Scientist: What is the starting design, and how does it sit?

The target is retinoic acid receptor responder protein 2 from Osteoglossiformes: MNQSLMVLVVIAAFLAPSEGQDAYDQLSNMEKKGVDLALENLNSHSSTQYHFRFFRSLKKFSTESGFGAWFIYHNFYAKATTCTKGTEEPNAKWCTFRNDKPLIECAVCYKIHSDNILSEPKPYISCVRKPSLTEDVQKKREEHCNKMQYSVGTISLLGSTGRE

The starting binder is a nanobody: QVQLQESGGGLVQAGGSLRLSCAAAGRTDSIYLMGWFRQAPGKEREFVGTMDLGAGITYYADSVKGRFIISRDNAKNTVYLQMNSLKPEDTAVYYCAADLRNVALFDDYDYWGQGTQVTVSS

The two are predicted to dock like this:
Amino acid sequence: MNQSLMVLVVIAAFLAPSEGQDAYDQLSNMEKKGVDLALENLNSHSSTQYHFRFFRSLKKFSTESGFGAWFIYHNFYAKATTCTKGTEEPNAKWCTFRNDKPLIECAVCYKIHSDNILSEPKPYISCVRKPSLTEDVQKKREEHCNKMQYSVGTISLLGSTGRE
Amino acid sequence: QVQLQESGGGLVQAGGSLRLSCAAAGRTDSIYLMGWFRQAPGKEREFVGTMDLGAGITYYADSVKGRFIISRDNAKNTVYLQMNSLKPEDTAVYYCAADLRNVALFDDYDYWGQGTQVTVSS
Repeated sequence: MNQSLMVLVVIAAFLAPSEGQDAYDQLSNMEKKGVDLALENLNSHSSTQYHFRFFRSLKKFSTESGFGAWFIYHNFYAKATTCTKGTEEPNAKWCTFRNDKPLIECAVCYKIHSDNILSEPKPYISCVRKPSLTEDVQKKREEHCNKMQYSVGTISLLGSTGRE
Repeated sequence: QVQLQESGGGLVQAGGSLRLSCAAAGRTDSIYLMGWFRQAPGKEREFVGTMDLGAGITYYADSVKGRFIISRDNAKNTVYLQMNSLKPEDTAVYYCAADLRNVALFDDYDYWGQGTQVTVSS
């Protein structure tokens, strides 16, 4: 009996939600593309002092939108690392996570085909410091992404706003 | 490239209202955030408020919540700052800013307007 309980505890510990690189590696290629886009924009911002990496997913869903295209929604945390912006190999294992900075909470939604994010509809990205996230903000993000999911987008270079 | 032009600044009595406009030109379909900052003489530039143009979410500094309202007119590529219940402390040069990097609530935006003076007399 005690041996069976110890085995269950060990198995449950190994099945704990993964974080960091392990969690990133478990994402599909389509999901990775959206995370990479959001993190590239976050890390290129001049106001960031430390490099941020994917930490863990909060909520995600995908919907096949026909003809091999998918709609992806992904809400996740990014977390600051010990490496400064501009560090060589910022995703290297020695750039460990730090706990003294607020988490960044990102939401992304986009259409993707063959691992290429489509430009129409325009991908939506929203990253905020965790203290700025409210339930109302989260609700409005999801409402926007739900509407976007049914957007057809244009086939032309003009887009929905058109060209002059 | 994005060009921003503010208008609507001026002199107003305390308790009054003023509406600022920011017209965007150039790669306007690439803009993710449009927002407002202000700088009073001898002070650092401070955040006033911004709009996430995708989801329509607005964010405001605590000092202006409930008094200032950001809105937009997509047909004109224009964002507005409606300033109500103005106080002498609101006197500043107001800057419009636009960000293309798809990250909300950061201090540094990609493009800035020239600024418009708002003076609130007591």

Colleague: All structures and binding effects here come from computation, not measurement. Numbering each chain sequentially, CDR1 meets the target's Lys122. CDR2 rests against the target's strand residue Tyr124 and the helix bearing Val137, Lys140 and His144. CDR3 spans that strand and the target's Asn41 to Ser46. This design is our first reference.

Scientist: What does the first step, p.Tyr32Leu in CDR1 with p.Asp108Ser in CDR3, do?

Colleague: The prediction is essentially unchanged, so the reference stays. Tyr32 only grazes the target's Lys122 to Ile125, and leucine reaches less. Ser108 loses aspartate's hydrogen bonds to the target's His45 and Ser46, but new contacts from the binder's Asp99 and Arg101 may compensate.

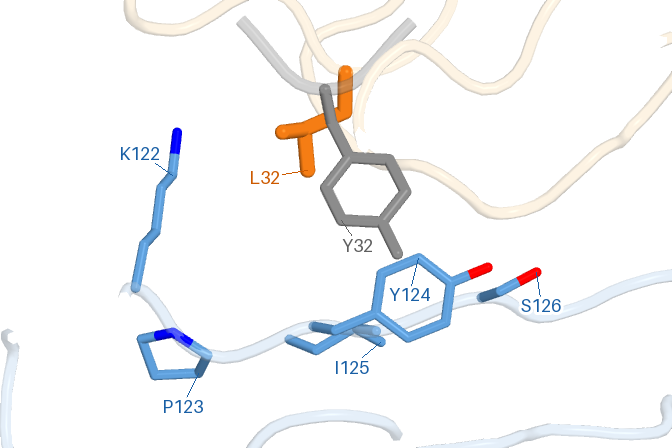
Replacement p.Tyr32Leu beside the target's Lys122 to Ser126, with the old side chain gray, the new one orange and target residues blue. Only one of the repeated predictions is pictured each time, with dashes for its possible hydrogen bonds; some don't hold up in repeat predictions, and the text doesn't count them.

Scientist: And p.Asp29Ser in CDR1?

Colleague: It comes out level and is not kept. Either residue hydrogen-bonds to the target's Lys122 through its backbone, which needs no particular side chain.

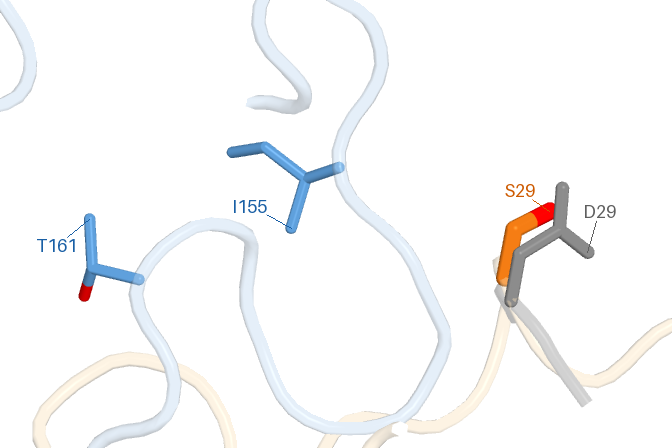
Replacement p.Asp29Ser, with the target's Ile155 and Thr161.

Scientist: What about p.Ala55Asn in CDR2?

Colleague: It is far less likely to bind, by the model. Alanine nestles against the target's Tyr124 and His144, whereas the variant has no reliable placement. A larger, polar side chain probably fits poorly between those rings.

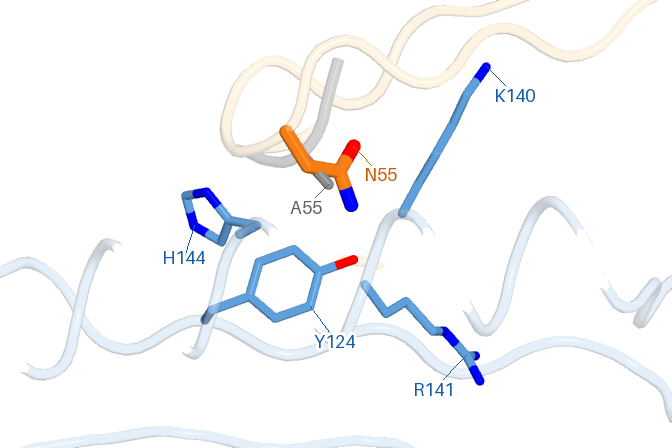
Replacement p.Ala55Asn, laid onto the reference pose near the target's Tyr124 and His144.

Scientist: How do p.Gly54Pro and p.Gly56Asp, on either side of it, fare?

Colleague: They come out ahead in the prediction and become the reference. Pro54 keeps glycine's backbone hydrogen bond to the target's His144 and adds contact with Tyr124. Asp56 brushes the target's Lys140, where glycine had no steady partner. The binder's Asp29 and Leu105 each lose a contact. Proline may stiffen the loop and aspartate may suit the nearby positive charge, but their contributions cannot be separated.

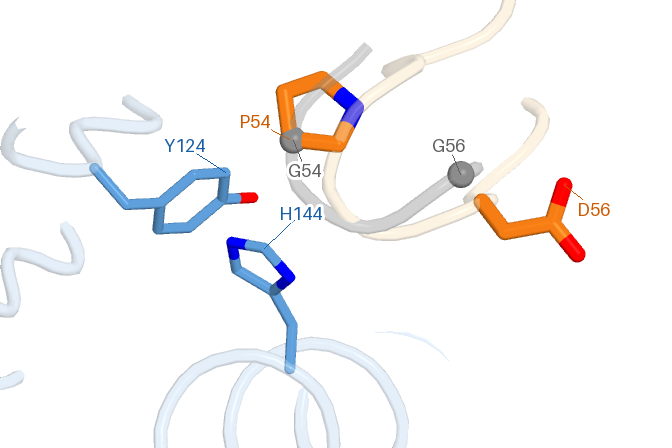
Replacements p.Gly54Pro and p.Gly56Asp, with the target's Tyr124 and His144.

Scientist: What follows from p.Tyr109Pro in CDR3?

Colleague: Predicted binding hardly moves, and the reference stands. Neither residue steadily touches the target, though the binder's Leu105 and Asp107 pick up contacts.

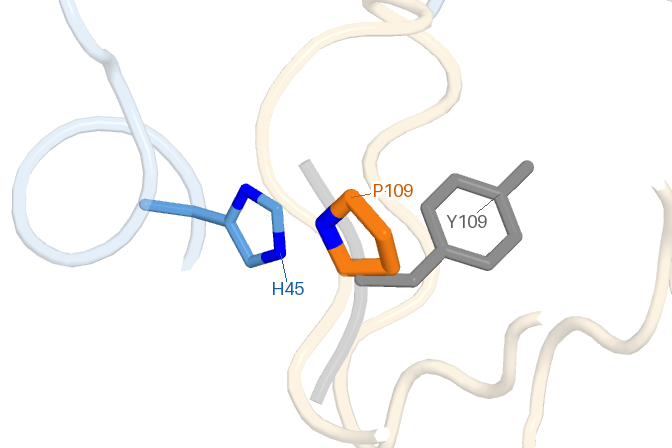
Replacement p.Tyr109Pro, with the target's His45.

Scientist: And p.Leu105Ile in the same loop?

Colleague: Another tie in the prediction, so it is left behind. Leucine lies against the target's Leu42, while isoleucine has no lasting contact. That hydrophobic touch seems to contribute little.

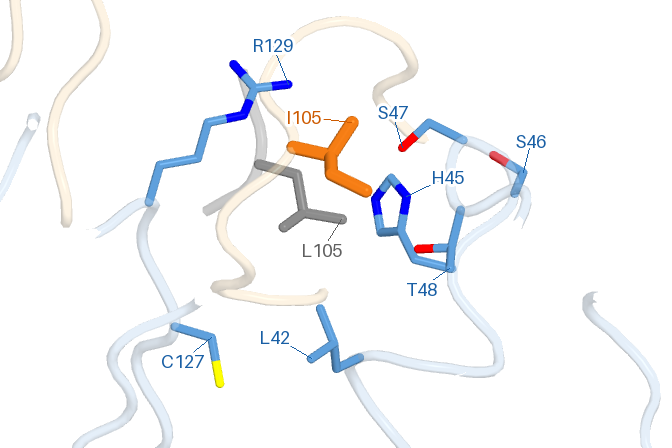
Replacement p.Leu105Ile, with the target's Leu42, Cys127 and Arg129.

Scientist: What happens with p.Ala55Gln and p.Ile57Leu in CDR2?

Colleague: The pair is predicted to weaken binding sharply. Ala55 sits against the target's Tyr124 and His144, and Ile57 covers its Val137, Lys140 and Arg141. The model cannot place the variant confidently. Crowding at 55 would echo the asparagine result, though leucine may share the blame.

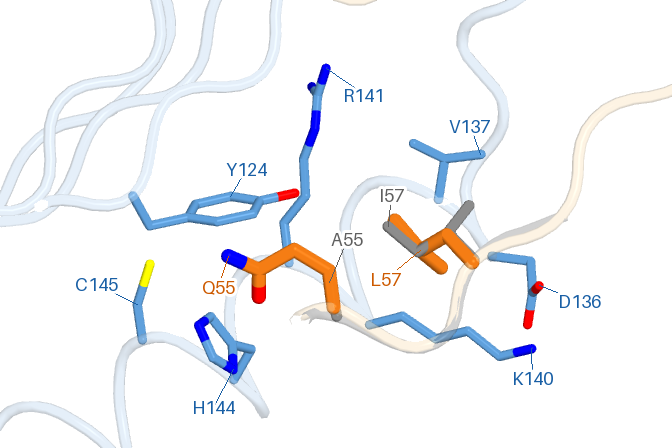
Replacements p.Ala55Gln and p.Ile57Leu, laid onto the reference pose near the target's Tyr124, Val137, Lys140 and His144.

Scientist: And p.Pro54Gly with p.Ala55Val?

Colleague: They fall far behind in the prediction. Valine still reaches the target's Tyr124 and His144, but position 54 loses both. The starting design accommodates glycine there, so valine's branching may displace the loop, although this step does not isolate it.

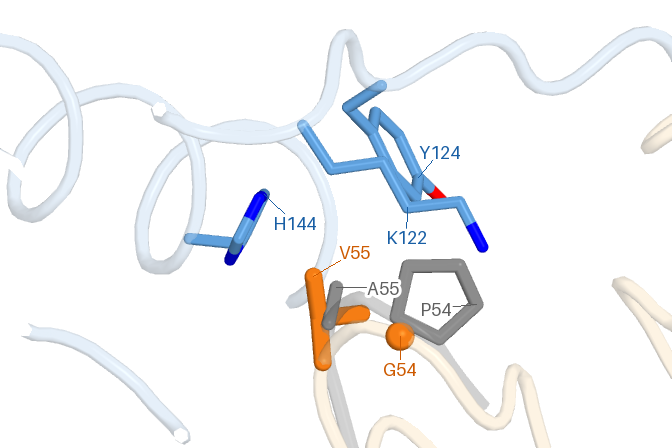
Replacements p.Ala55Val and p.Pro54Gly near the target's Tyr124 and His144, with the old binder laid onto the new pose.

Scientist: What does p.Asp52Ile do in CDR2?

Colleague: Binding becomes much less likely, by the model. Aspartate lies against the target's Tyr124 and hydrogen-bonds to it. Isoleucine's side chain cannot make that bond, and no dependable pose emerges.

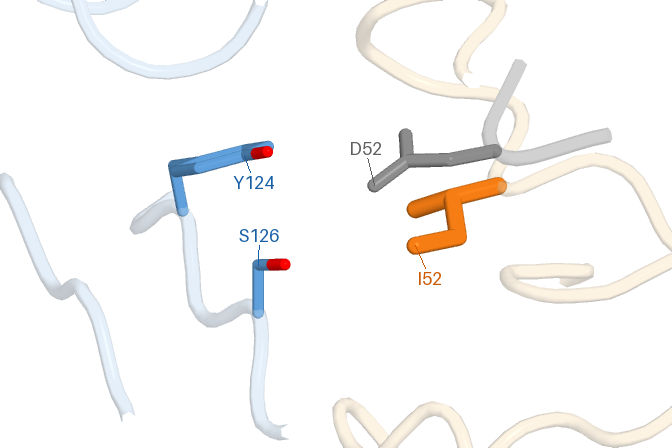
Replacement p.Asp52Ile, with the target's Tyr124 and Ser126.

Scientist: How about p.Ser30Gly in CDR1?

Colleague: It makes no real difference to the prediction and is not adopted. Both residues merely skim the target's Lys122.

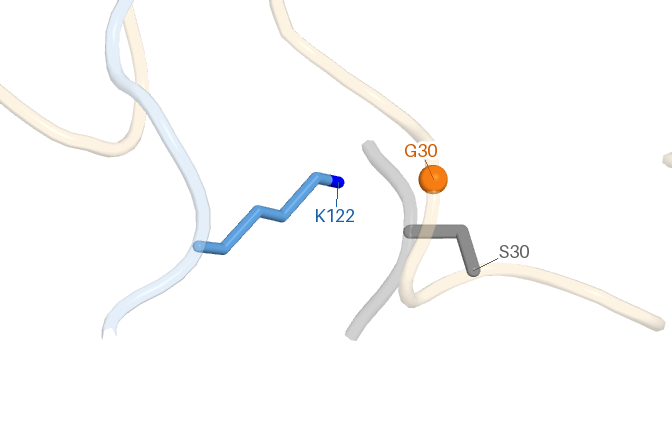
Replacement p.Ser30Gly, with the target's Lys122.

Scientist: And p.Leu105Gln in CDR3?

Colleague: This is predicted to strengthen binding, and it becomes the reference. Where leucine touched the target's Leu42, glutamine lies along Val128 and hydrogen-bonds with Ser132 and the backbone of Arg129. The pose shifts, and the binder's Phe106 settles against the target's Leu42 and His45. An amide can apparently use polar partners that leucine's and isoleucine's side chains cannot.

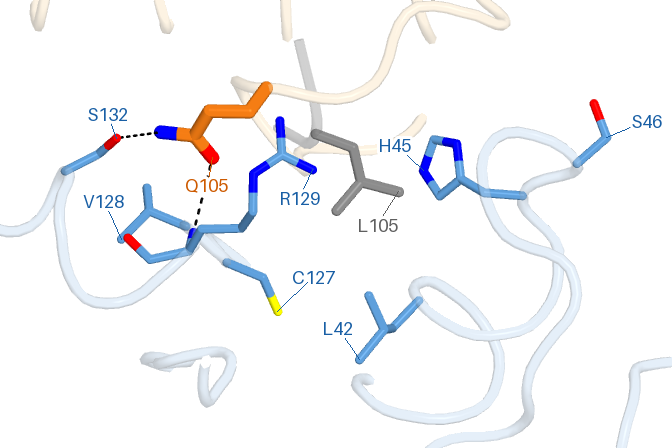
Replacement p.Leu105Gln, with the target's Leu42, Val128, Arg129 and Ser132.

Scientist: What about p.Asp52Gln in CDR2?

Colleague: The model puts it far behind. Aspartate's hold on the target's Tyr124 gives way to an uncertain pose. Glutamine can hydrogen-bond, so polarity alone seems insufficient, and length or charge may matter.

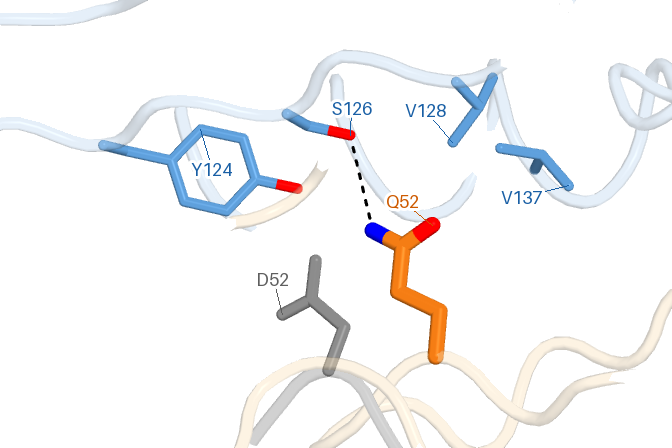
Replacement p.Asp52Gln, with the target's Tyr124 and Ser126.

Scientist: And p.Phe106Asp in CDR3?

Colleague: It is less likely to bind, by the model. Phenylalanine spreads across the target's Leu42, His45, Ser47, Thr48 and Arg129. Aspartate keeps His45 and forms a salt bridge with Arg129, but neighboring binder residues lose hydrogen bonds. The charge pair apparently cannot repay the ring's lost coverage.

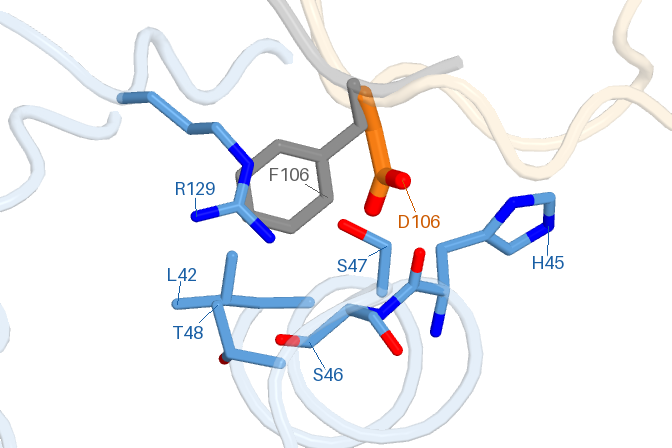
Replacement p.Phe106Asp, with the target's Leu42, His45 and Arg129.

Scientist: How does the step combining p.Asp52Glu in CDR2 and p.Asp107Ser in CDR3 go?

Colleague: Predicted binding weakens greatly. Glu52 hydrogen-bonds to the target's Tyr124 and Ser126, but no longer lies snugly against the tyrosine, and the binder's Pro54 loses its contacts. Ser107 keeps a hydrogen bond to the target's Ser47 but drops the one made by its own backbone. Glutamate's extra length may push CDR2 away, though either replacement could contribute.

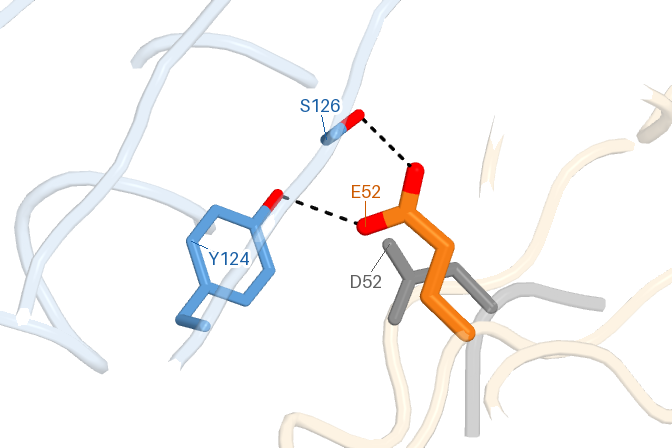
Replacement p.Asp52Glu, with the target's Tyr124 and Ser126.

Scientist: What of p.Asn102Trp in CDR3?

Colleague: It comes out well behind in the prediction. Asparagine hydrogen-bonds to the backbone of the target's Ile125 and pairs backbone to backbone with Cys127. Tryptophan touches the strand from Ile125 to Val128 but loses those bonds, perhaps because its bulk holds the backbones apart.

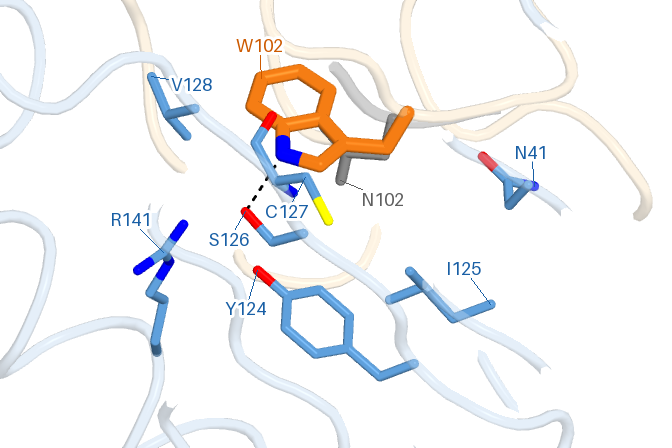
Replacement p.Asn102Trp, with the target's Ile125 to Val128.

Scientist: And p.Asp29Ser in CDR1 with p.Asn102Gly in CDR3?

Colleague: Together they are more likely to bind, by the model, and become the reference. Ser29 only brushes the target's Lys122, where Asp29 in this reference makes a backbone hydrogen bond. Gly102 gives up asparagine's other contacts but keeps the backbone pairing with the target's Cys127. The binder's Tyr59 and Arg101 gain contacts with the target's Ser132 and Asn41, respectively. Serine alone was neutral earlier, hinting that glycine lets the loop settle, but that was on a different reference.

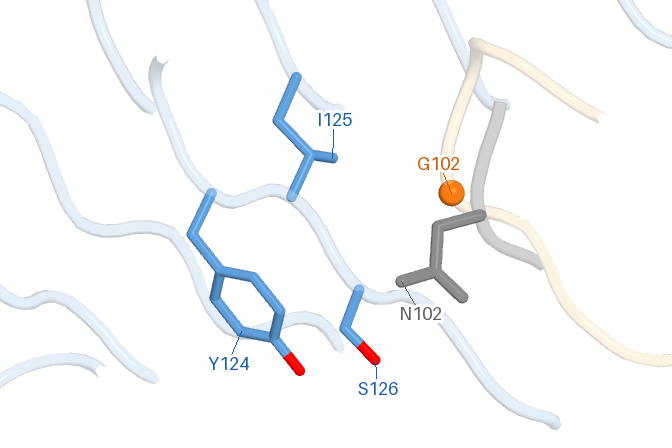
Replacement p.Asn102Gly, with the target's Tyr124, Ile125 and Ser126.

Scientist: Which design is best overall?

Colleague: That last one, carrying p.Asp29Ser, p.Gly54Pro, p.Gly56Asp, p.Asn102Gly and p.Leu105Gln. It comes out far ahead of the start in the prediction, with a confidently modelled interface.

Its sequence is: QVQLQESGGGLVQAGGSLRLSCAAAGRTSSIYLMGWFRQAPGKEREFVGTMDLPADITYYADSVKGRFIISRDNAKNTVYLQMNSLKPEDTAVYYCAADLRGVAQFDDYDYWGQGTQVTVSS

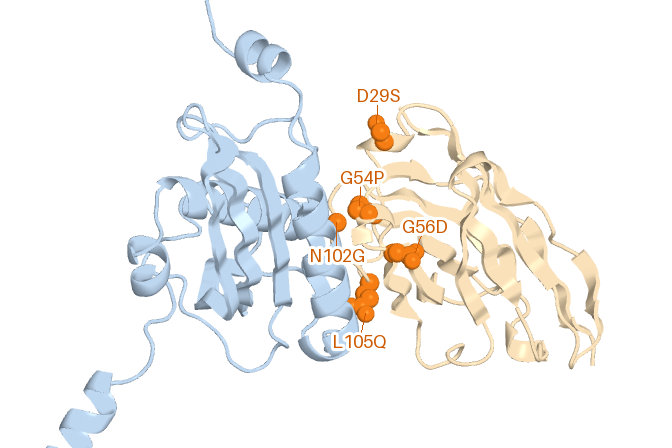
The final complex, with the target pale blue, the binder pale orange and side chains that differ from the start as orange spheres.

Scientist: So what does this target want from a binder?

Colleague: The predictions favor a compact CDR2 against the target's Tyr124 and His144, with short, acidic Asp52, small Ala55 and the Pro54 and Asp56 pair. Beside them, the binder's Ile57 and Tyr59 cover the target's Val137.

In CDR3, they favor backbone pairing with the target's Cys127 through Gly102 and Ala104, and an amide at 105 reaching the target's Ser132. The binder's Val103 and aromatic Phe106 cover the target's Leu42 and His45, with polar Arg101, Asp107 and Asp108 bonding nearby.

Binder positions 29, 30 and 109 appear tolerant. The predictions argue against lengthening Asp52 or making it hydrophobic, enlarging Ala55, putting a bulky ring at 102, or trading Phe106 for an acid.